# Side-chain replacements in an antibody Fv against PurS

The target was phosphoribosylformylglycinamidine synthase subunit PurS from an unclassified Synechococcus: MPRYQARVLVNLRSSVLDPAGEATRSAAFRLGVDGVSKLRIGKAVELELEAPDEDEARRRLELLSDRLLANPVIENWTLELQQA

The starting antibody Fv was: VH: EVQLQESGPSLVKPSQTLSLTCSVTGDSITESIWSWIRKFPGNKLEYMGYISPSGITDYHPSLKSRISITRDTSKNQYYLQLNSVTTEDTATYYCARRYGGYWGQGTSVTVSS VL: DIVLTQSPATLSVTPGDSVSLSCRASQSVNKLLHWYQQKSHESPRLLIKYASTLHSGIPSRFSGSGSGTDFTLSINSVETEDFGMYFCQQSQSSLWTFGGGTKLEIK

Predicted structure:
């Protein structure tokens, strides 16, 4: 059965406040890094799975991302997939 | 085998709401992304939007003000509602699953007085 | 929006000819480009997925190539049942877009 390597990037929706991002942007200014007009923090989830083909791999990863890896009310996600 | 079937009126008057149903067998509508697509006269295809397993929707920018995609998980059905239709909404409407090449047969809708 | 431009708009051939249909994307879609066939009064039929993967049940005379922005659908030795419309579709965006189509017709 084919094996896939996946990365799911989970980020807050642009309409949602990101206090950690703003705190980090303020800290960057205090460190002397000017010009950071926007800073947002997300997470990367890396995993491997076995699936019969790329369609099924993507379907399962979308199900996992939508129901478990992201809070779909406040976060969105993107999927990167490669066959190992 | 996954099968999709569109149903609804074939004729709708301008300014009214178009309501279509997609009935799904062979799969659960809560485990995939489900879409509505339409084909205009002249063979132009337009992706209208989708509903996700968690019930999140997203829509074509030109339709956002008047489109709604909903579902009834107990009936394994999902729905299209398009408000304030005009003759430019005359098309064949398809439901489809995001993966695997599964489409319904299509339903022809004419918007006319 | 990712715009897909198909060329030619119409391709007139004799059965037995080999042909190539082009799809160009306005920005990279990586390999997330798919090809459909649609005959009159039928729903779209998936032929090629992920640029080059033949969908289950599709004859091997169909093949696809390309990545990024330039993609090709090839039909080796066109058969009479192959005439109809061909569309490319991208899934790089969660909101799909389709090409304008190429009509394959008998010469």
């Amino acid at each position: 059965m084919p094996r896939y390597q996946a990365r799911v990037l989970v980020n807050l929706r642009s309409s949602v406040l990101d206090p950690a991002g703003e705190a980090t942007r303020s800290a960057a200014f205090r460190l002397g890094v000017d010009g950071v007009s926007k800073l947002r923090i997300g997470k990367a989830v890396e995993l491997e799975l076995e699936a019969p083909d790329e369609d099924e791999a993507r379907r399962r990863l979308e199900l996992l991302s939508d129901r478990l890896l992201a809070n779909p009310v406040i976060e969105n996600w993107t999927l990167e997939l490669q066959q190992a | 085998e996954v099968q999709l079937q569109e149903s609804g009126p074939s004729l709708v008057k301008p300014s009214q709401t178009l309501s279509l149903t997609c009935s799904v067998t062979g799969d659960s509508i809560t485990e995939s992304i489900w879409s509505w697509i339409r084909k205009f006269p002249g063979n132009k295809l337009e992706y209208m939007g989708y509903i996700s397993p968690s019930g999140i929707t997203d829509y074509h920018p030109s339709l956002k003000s008047r489109i709604s995609i909903t579902r009834d998980t107990s009936k394994n059905q999902y729905y299209l509602q398009l408000n304030s239709v005009t003759t430019e909404d005359t098309a064949t409407y398809y439901c489809a699953r995001r993966y695997g090449g599964y489409w319904g047969q299509g339903t022809s809708v004419t918007v006319s007085s | 929006d990712i715009v897909l431009t198909q060329s030619p708009a119409t391709l007139s051939v004799t059965p037995g000819d080999s042909v190539s249909l082009s799809c160009r994307a306005s920005q990279s879609v990586n390999k997330l480009l798919h090809w459909y066939q649609q005959k009159s009064h039928e729903s779209p039929r998936l032929l090629i997925k992920y640029a080059s993967t033949l969908h289950s049940g599709i004859p091997s005379r169909f093949s696809g190539s390309g990545s990024g922005t330039d993609f090709t659908l090839s039909i080796n030795s066109v058969e009479t049942e192959d005439f109809g419309m061909y569309f490319c579709q991208q899934s790089q965006s969660s909101l799909w877009t389709f090409g304008g189509g190429t009509k394959l017709e008998i010469k």

All structures and binding effects described here were computed, not measured. Residues are numbered sequentially along each chain, without an antibody numbering scheme.

The site was largely helical and highly charged. At one end, light Lys49 and Tyr50 met target Asp55. In the middle, heavy Tyr99 lay against target Asp55, Arg58, Arg59 and Glu62. At the other end, heavy CDR2 covered target Leu63, Asp66 and Pro72. This design served as the first running best.

## Heavy Gly100Phe

Heavy Gly100Phe was disfavored by the calculation. The CDR3 glycine had only grazed target Asp55, whereas phenylalanine rested against Asp55 and Glu56. A ring with no polar group may have screened these carboxylates from water without offering a hydrogen bond in return.

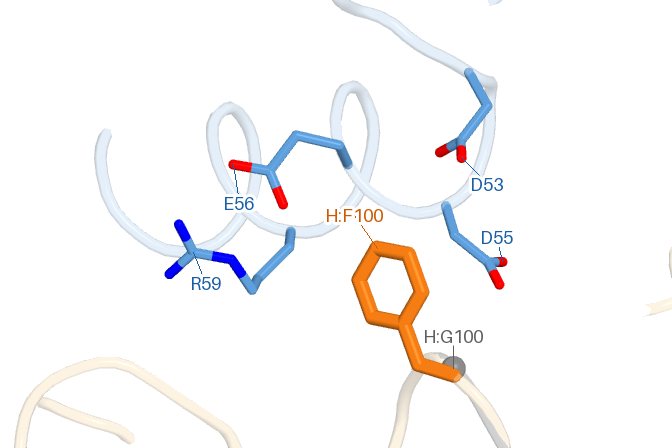
Heavy Gly100Phe near target Asp53, Asp55, Glu56 and Arg59, with the old residue gray, the new orange and the target's blue. Here and below, any dashes link polar atoms that lie close in one sampled model; the description keeps to bonds found in a majority of the models.

## Heavy Ser32Arg + Tyr99Asp

The predicted effect of heavy Ser32Arg + Tyr99Asp was strongly negative, and the mutant could not be placed reliably. It lacked the tyrosine that had packed along the helix and hydrogen-bonded to target Glu62. An arginine near target Arg59 may also have added repulsion.

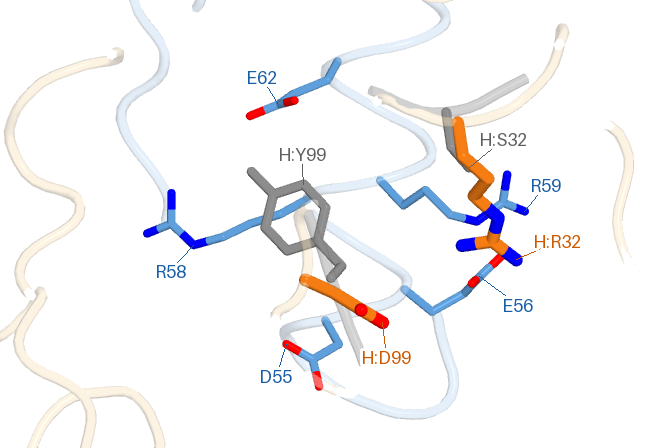
Heavy Ser32Arg + Tyr99Asp overlaid on the earlier pose, with target Asp55, Arg58, Arg59 and Glu62.

## Heavy Thr30Asn + Ser52Pro

The calculation disfavored heavy Thr30Asn + Ser52Pro. In CDR1, asparagine preserved the backbone hydrogen bond to target Arg67. In CDR2, proline touched target Asp66 but could not donate serine's hydrogen bond to it, a plausible source of the setback.

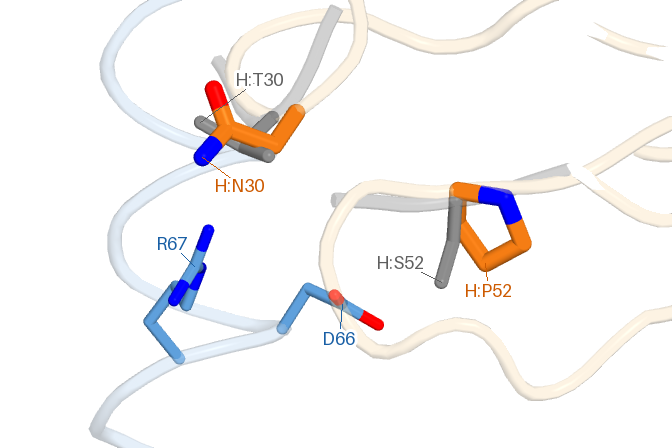
Heavy Thr30Asn + Ser52Pro beside target Asp66 and Arg67.

## Heavy Ser32Phe + Arg97Lys

Heavy Ser32Phe + Arg97Lys had a negative predicted effect. Phenylalanine leaned on target Arg59, which serine had scarcely reached. Heavy Arg97 had held a like charge near that same arginine, while lysine made no lasting target contact. These apparently helpful changes did not explain the result.

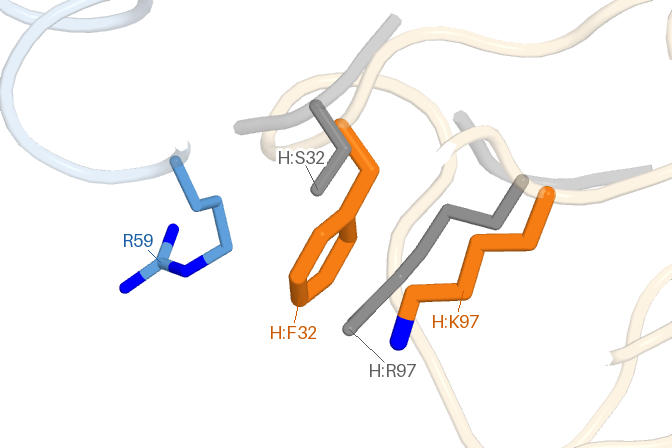
Heavy Ser32Phe + Arg97Lys with target Arg59.

## Heavy Ser32Leu

Heavy Ser32Leu was disfavored by the calculation. Leucine packed against target Arg59, which lost its hydrogen bond to the heavy Glu31 backbone and was no longer close to heavy Arg97. Bulk at heavy position 32 may have displaced the target arginine, an inference that also fit the phenylalanine and arginine mutants.

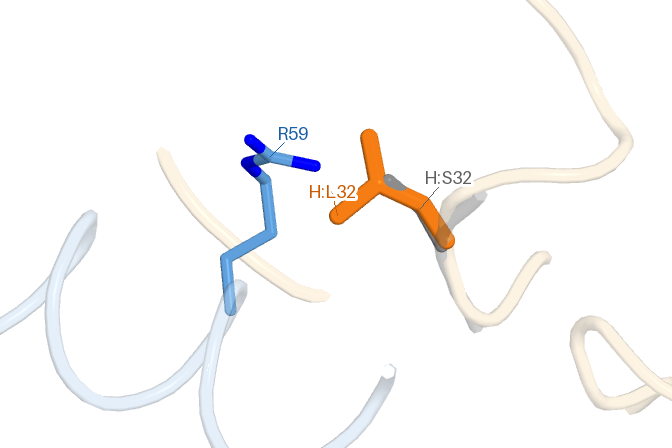
Heavy Ser32Leu next to target Arg59.

## Heavy Ile33Leu

The predicted effect of heavy Ile33Leu was neutral, so the running best stood. This CDR1 leucine met target Glu62 more fully than isoleucine had, but heavy Tyr99 lost its hydrogen bond to that glutamate. Gain and loss may have cancelled.

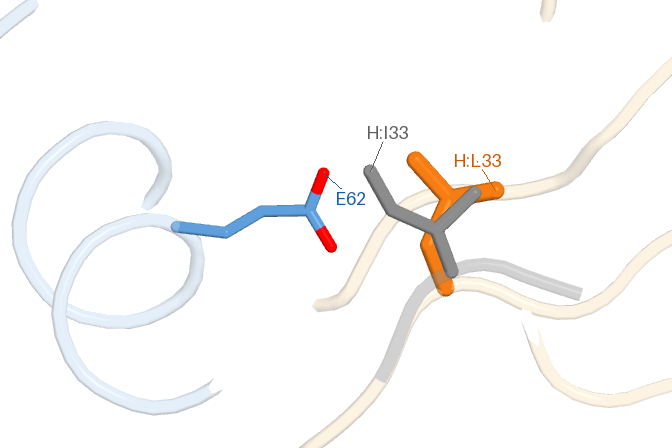
Heavy Ile33Leu beside target Glu62.

## Heavy Arg97Gly + light Tyr50Pro

The calculation strongly disfavored heavy Arg97Gly + light Tyr50Pro and gave no dependable complex. The light CDR2 tyrosine had covered target Glu54, Asp55 and Arg58 and hydrogen-bonded to Asp55. Losing it, or reshaping loops with glycine and proline, probably outweighed any relief of repulsion near target Arg59.

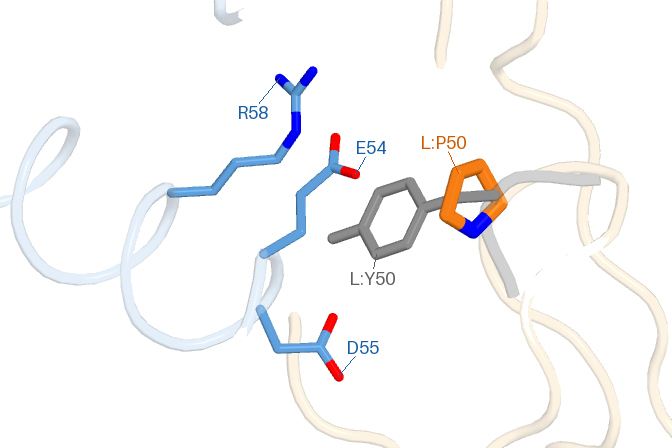
Light Tyr50Pro overlaid on the earlier pose, with target Glu54, Asp55 and Arg58.

## Heavy Ser54Glu + Gly100Asp

Heavy Ser54Glu + Gly100Asp had a large negative predicted effect, with the binding geometry left uncertain. Heavy Ser54 had hydrogen-bonded to target Asp66 through backbone and hydroxyl. The new carboxylates would have faced target Asp66 and Asp55, making repulsion a likely cause.

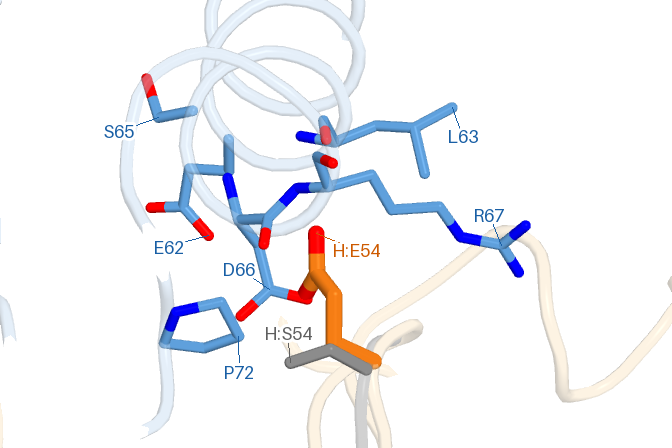
Heavy Ser54Glu overlaid on the earlier pose, with target Asp66, Arg67, Pro72 and their neighbors.

## Heavy Ser54Asn + Gly100Leu

Heavy Ser54Asn + Gly100Leu was sharply disfavored by the calculation, and no trustworthy arrangement emerged. Neither replacement added charge. Asparagine may have fit poorly where serine met target Asp66, while leucine would have brought a nonpolar group toward target Asp55.

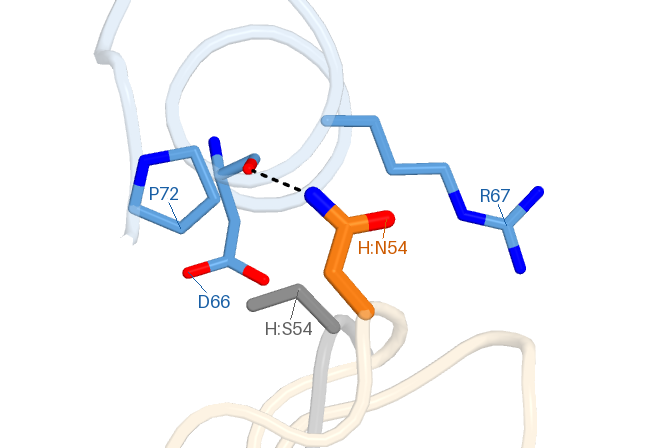
Heavy Ser54Asn with target Asp66, Arg67 and Pro72.

## Heavy Ile56Leu + light Tyr50Pro

For heavy Ile56Leu + light Tyr50Pro, the predicted effect was strongly negative and the placement unreliable. Heavy Ile56 had rested on target Pro72, and leucine kept its nonpolar character. Losing the light tyrosine's contacts around target Asp55 seemed the likelier cause, though this was not isolated.

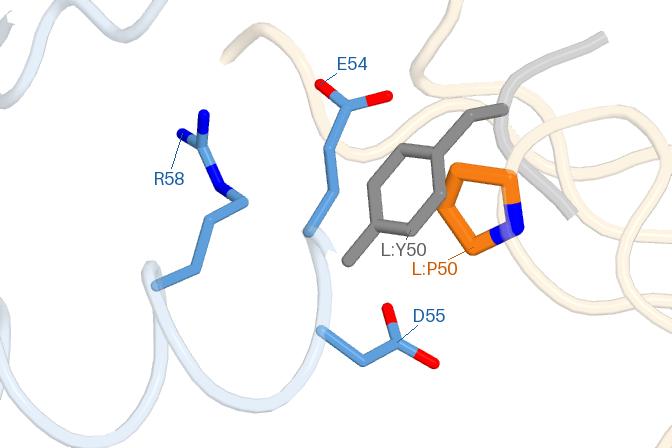
Light Tyr50Pro near target Glu54, Asp55 and Arg58.

## Heavy Ser54Asn + light Tyr50Leu

The calculation heavily disfavored heavy Ser54Asn + light Tyr50Leu and could not settle on a binding mode. The mutant lacked the hydroxyls that had bonded to target Asp66 and Asp55, which may have loosened both ends of the interface.

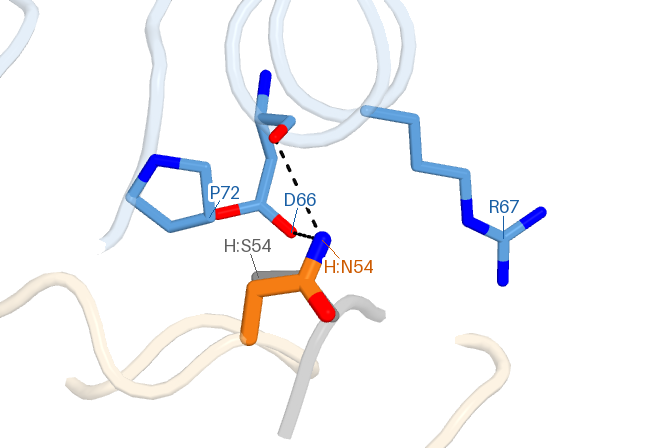
Heavy Ser54Asn beside target Asp66, Arg67 and Pro72.

## Heavy Glu31Leu + Tyr99His

Heavy Glu31Leu + Tyr99His was favored by the calculation and became the running best. Leucine kept the backbone hydrogen bond to target Arg59 and added nonpolar contact with target Leu63. Histidine gave up packing against target Asp55 but still lay along Arg58, Arg59 and Glu62, hydrogen-bonding to the last. Heavy Asp27 also gained a salt bridge to target Arg59. The leucine pairing plausibly helped, but neither replacement was tested alone.

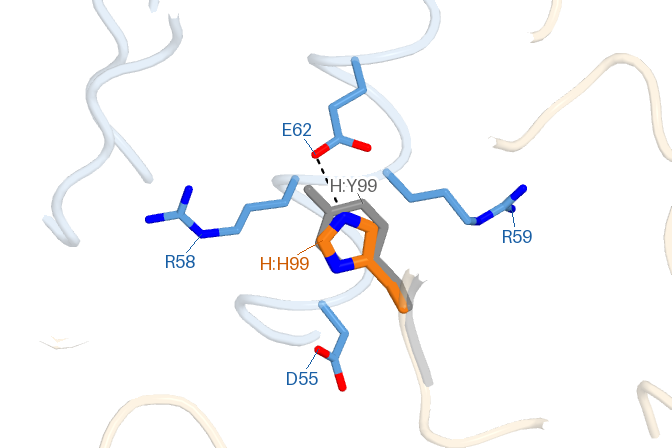
Heavy Tyr99His among target Asp55, Arg58, Arg59 and Glu62.

## Light Lys31Tyr

The predicted effect of light Lys31Tyr was positive, and it was carried forward. The CDR1 lysine had formed a salt bridge with target Glu54. Tyrosine instead packed against that glutamate and hydrogen-bonded to it, to target Arg58 and to the backbone of target Leu81. A hydroxyl that both donates and accepts probably suited this patch of mixed charge.

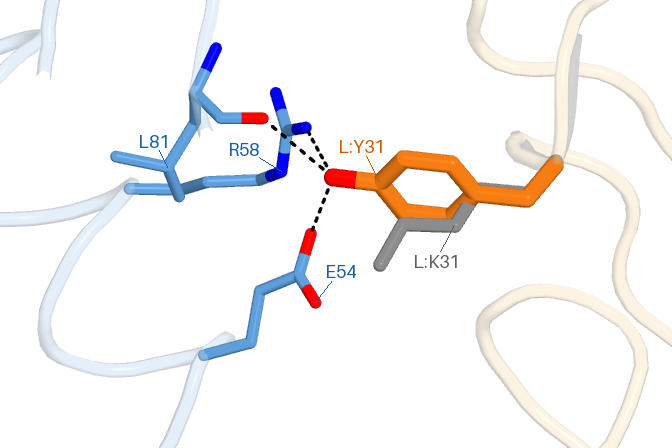
Light Lys31Tyr with target Glu54, Arg58 and Leu81.

## Heavy His99Asn + light Leu32Trp

Heavy His99Asn + light Leu32Trp was strongly disfavored by the calculation. Asparagine retained only histidine's contact with target Arg59, losing Arg58 and Glu62. Tryptophan pressed against target Arg58, which leucine had merely brushed, and may have crowded its neighbors: light Tyr31 lost its bond to target Arg58 and its packing against Glu54, and light Tyr50 its packing against target Asp55.

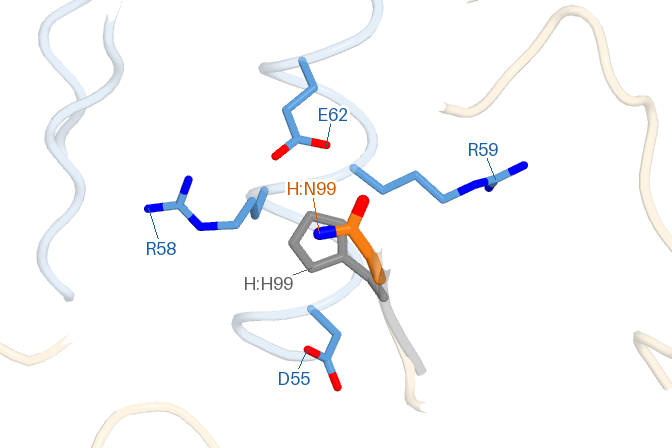
Heavy His99Asn near target Asp55, Arg58, Arg59 and Glu62.

## Heavy Ile56Val + light Tyr50Asp

Heavy Ile56Val + light Tyr50Asp had a strongly negative predicted effect and yielded no credible complex. Valine shortened the side chain facing target Pro72. Aspartate removed the tyrosine ring and was probably repelled by target Glu54 and Asp55.

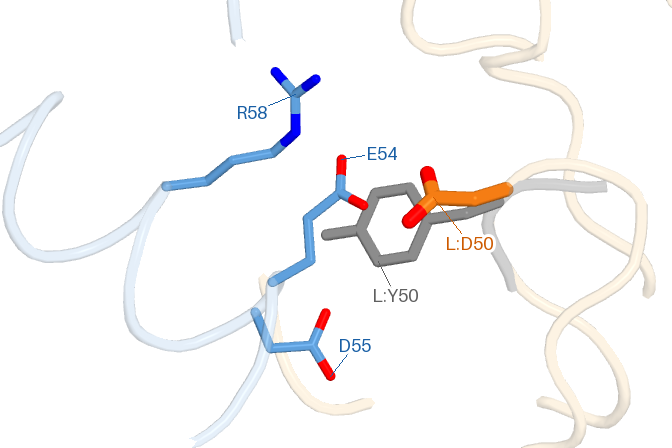
Light Tyr50Asp overlaid on the earlier pose, with target Glu54, Asp55 and Arg58.

## Light Leu32Trp + Lys49Arg

The calculation disfavored light Leu32Trp + Lys49Arg by a wide margin. The framework lysine had packed and formed a salt bridge with target Asp55; arginine paired with target Asp53 instead. Tryptophan again met target Arg58, which lost contact with heavy His99, and the bridge from heavy Asp27 to target Arg59 disappeared. New hydrogen bonds from heavy Thr30 to target Arg67 and heavy His99 to target Asp55 apparently did not compensate.

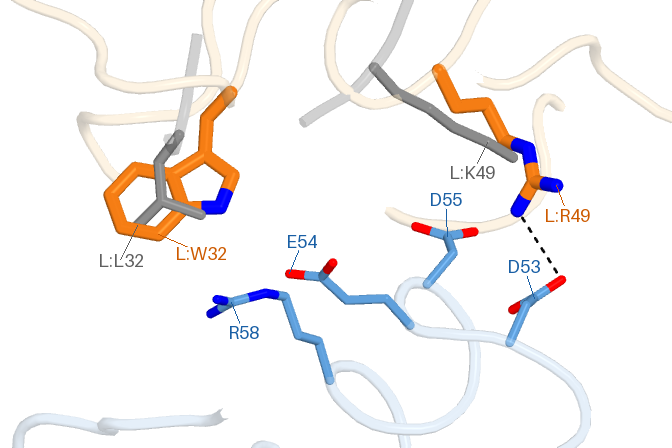
Light Leu32Trp + Lys49Arg with target Asp53, Glu54, Asp55 and Arg58.

## Heavy Ser52Arg + Gly100Tyr

Heavy Ser52Arg + Gly100Tyr had a positive predicted effect, and both replacements were kept. Arginine exchanged serine's hydrogen bond to target Asp66 for packing and a salt bridge, despite approaching target Arg13. Tyrosine spread across target Asp53, Asp55 and Glu56, hydrogen-bonding to Asp53 and the Glu56 backbone, while its own backbone bonded to Asp55. Heavy His99 also engaged target Asp55, though heavy Leu31 lost its backbone bond to target Arg59.

The hydroxyl may have supplied what phenylalanine lacked at heavy position 100, but the accompanying arginine and the changed background left that unproven.

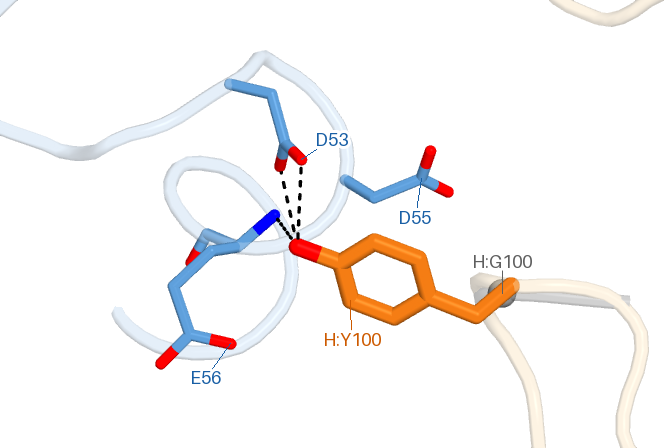
Heavy Gly100Tyr beside target Asp53, Asp55 and Glu56.

## The resulting design

The best design overall combined heavy Glu31Leu + Ser52Arg + Tyr99His + Gly100Tyr with light Lys31Tyr. The calculation strongly favored it over the start and modelled its interface with confidence.

Its sequence was: VH: EVQLQESGPSLVKPSQTLSLTCSVTGDSITLSIWSWIRKFPGNKLEYMGYIRPSGITDYHPSLKSRISITRDTSKNQYYLQLNSVTTEDTATYYCARRHYGYWGQGTSVTVSS VL: DIVLTQSPATLSVTPGDSVSLSCRASQSVNYLLHWYQQKSHESPRLLIKYASTLHSGIPSRFSGSGSGTDFTLSINSVETEDFGMYFCQQSQSSLWTFGGGTKLEIK

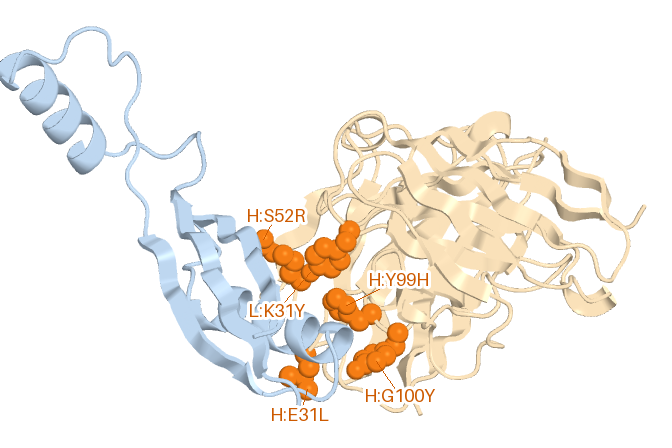
The final complex, with the target pale blue, the antibody pale orange and the replaced side chains as orange spheres.

## What this target wants from a binder

The predictions favored rings able to hydrogen-bond along the charged helix: heavy Tyr100 at target Asp53, Asp55 and Glu56, light Tyr31 and Tyr50 around target Glu54 and Arg58, and histidine or tyrosine at heavy position 99 by target Glu62. They also favored positive partners for the target's aspartates, with light Lys49 at Asp55 and heavy Arg52 at Asp66, supported by the small hydroxyl of heavy Ser54. Nonpolar heavy Leu31 and Pro53 covered target Leu63, and heavy Ile56 covered target Pro72.

The predictions disfavored bulk at heavy position 32 and nonpolar or acidic side chains at heavy position 100. They also went against every mutant that replaced heavy Ser54, light Lys49 or light Tyr50, removed the ring at heavy position 99, or carried light Trp32. Most of this evidence came from paired replacements, so individual contributions remained uncertain. Added contact was not enough by itself: the favored designs matched it to the charge and polarity of the target surface.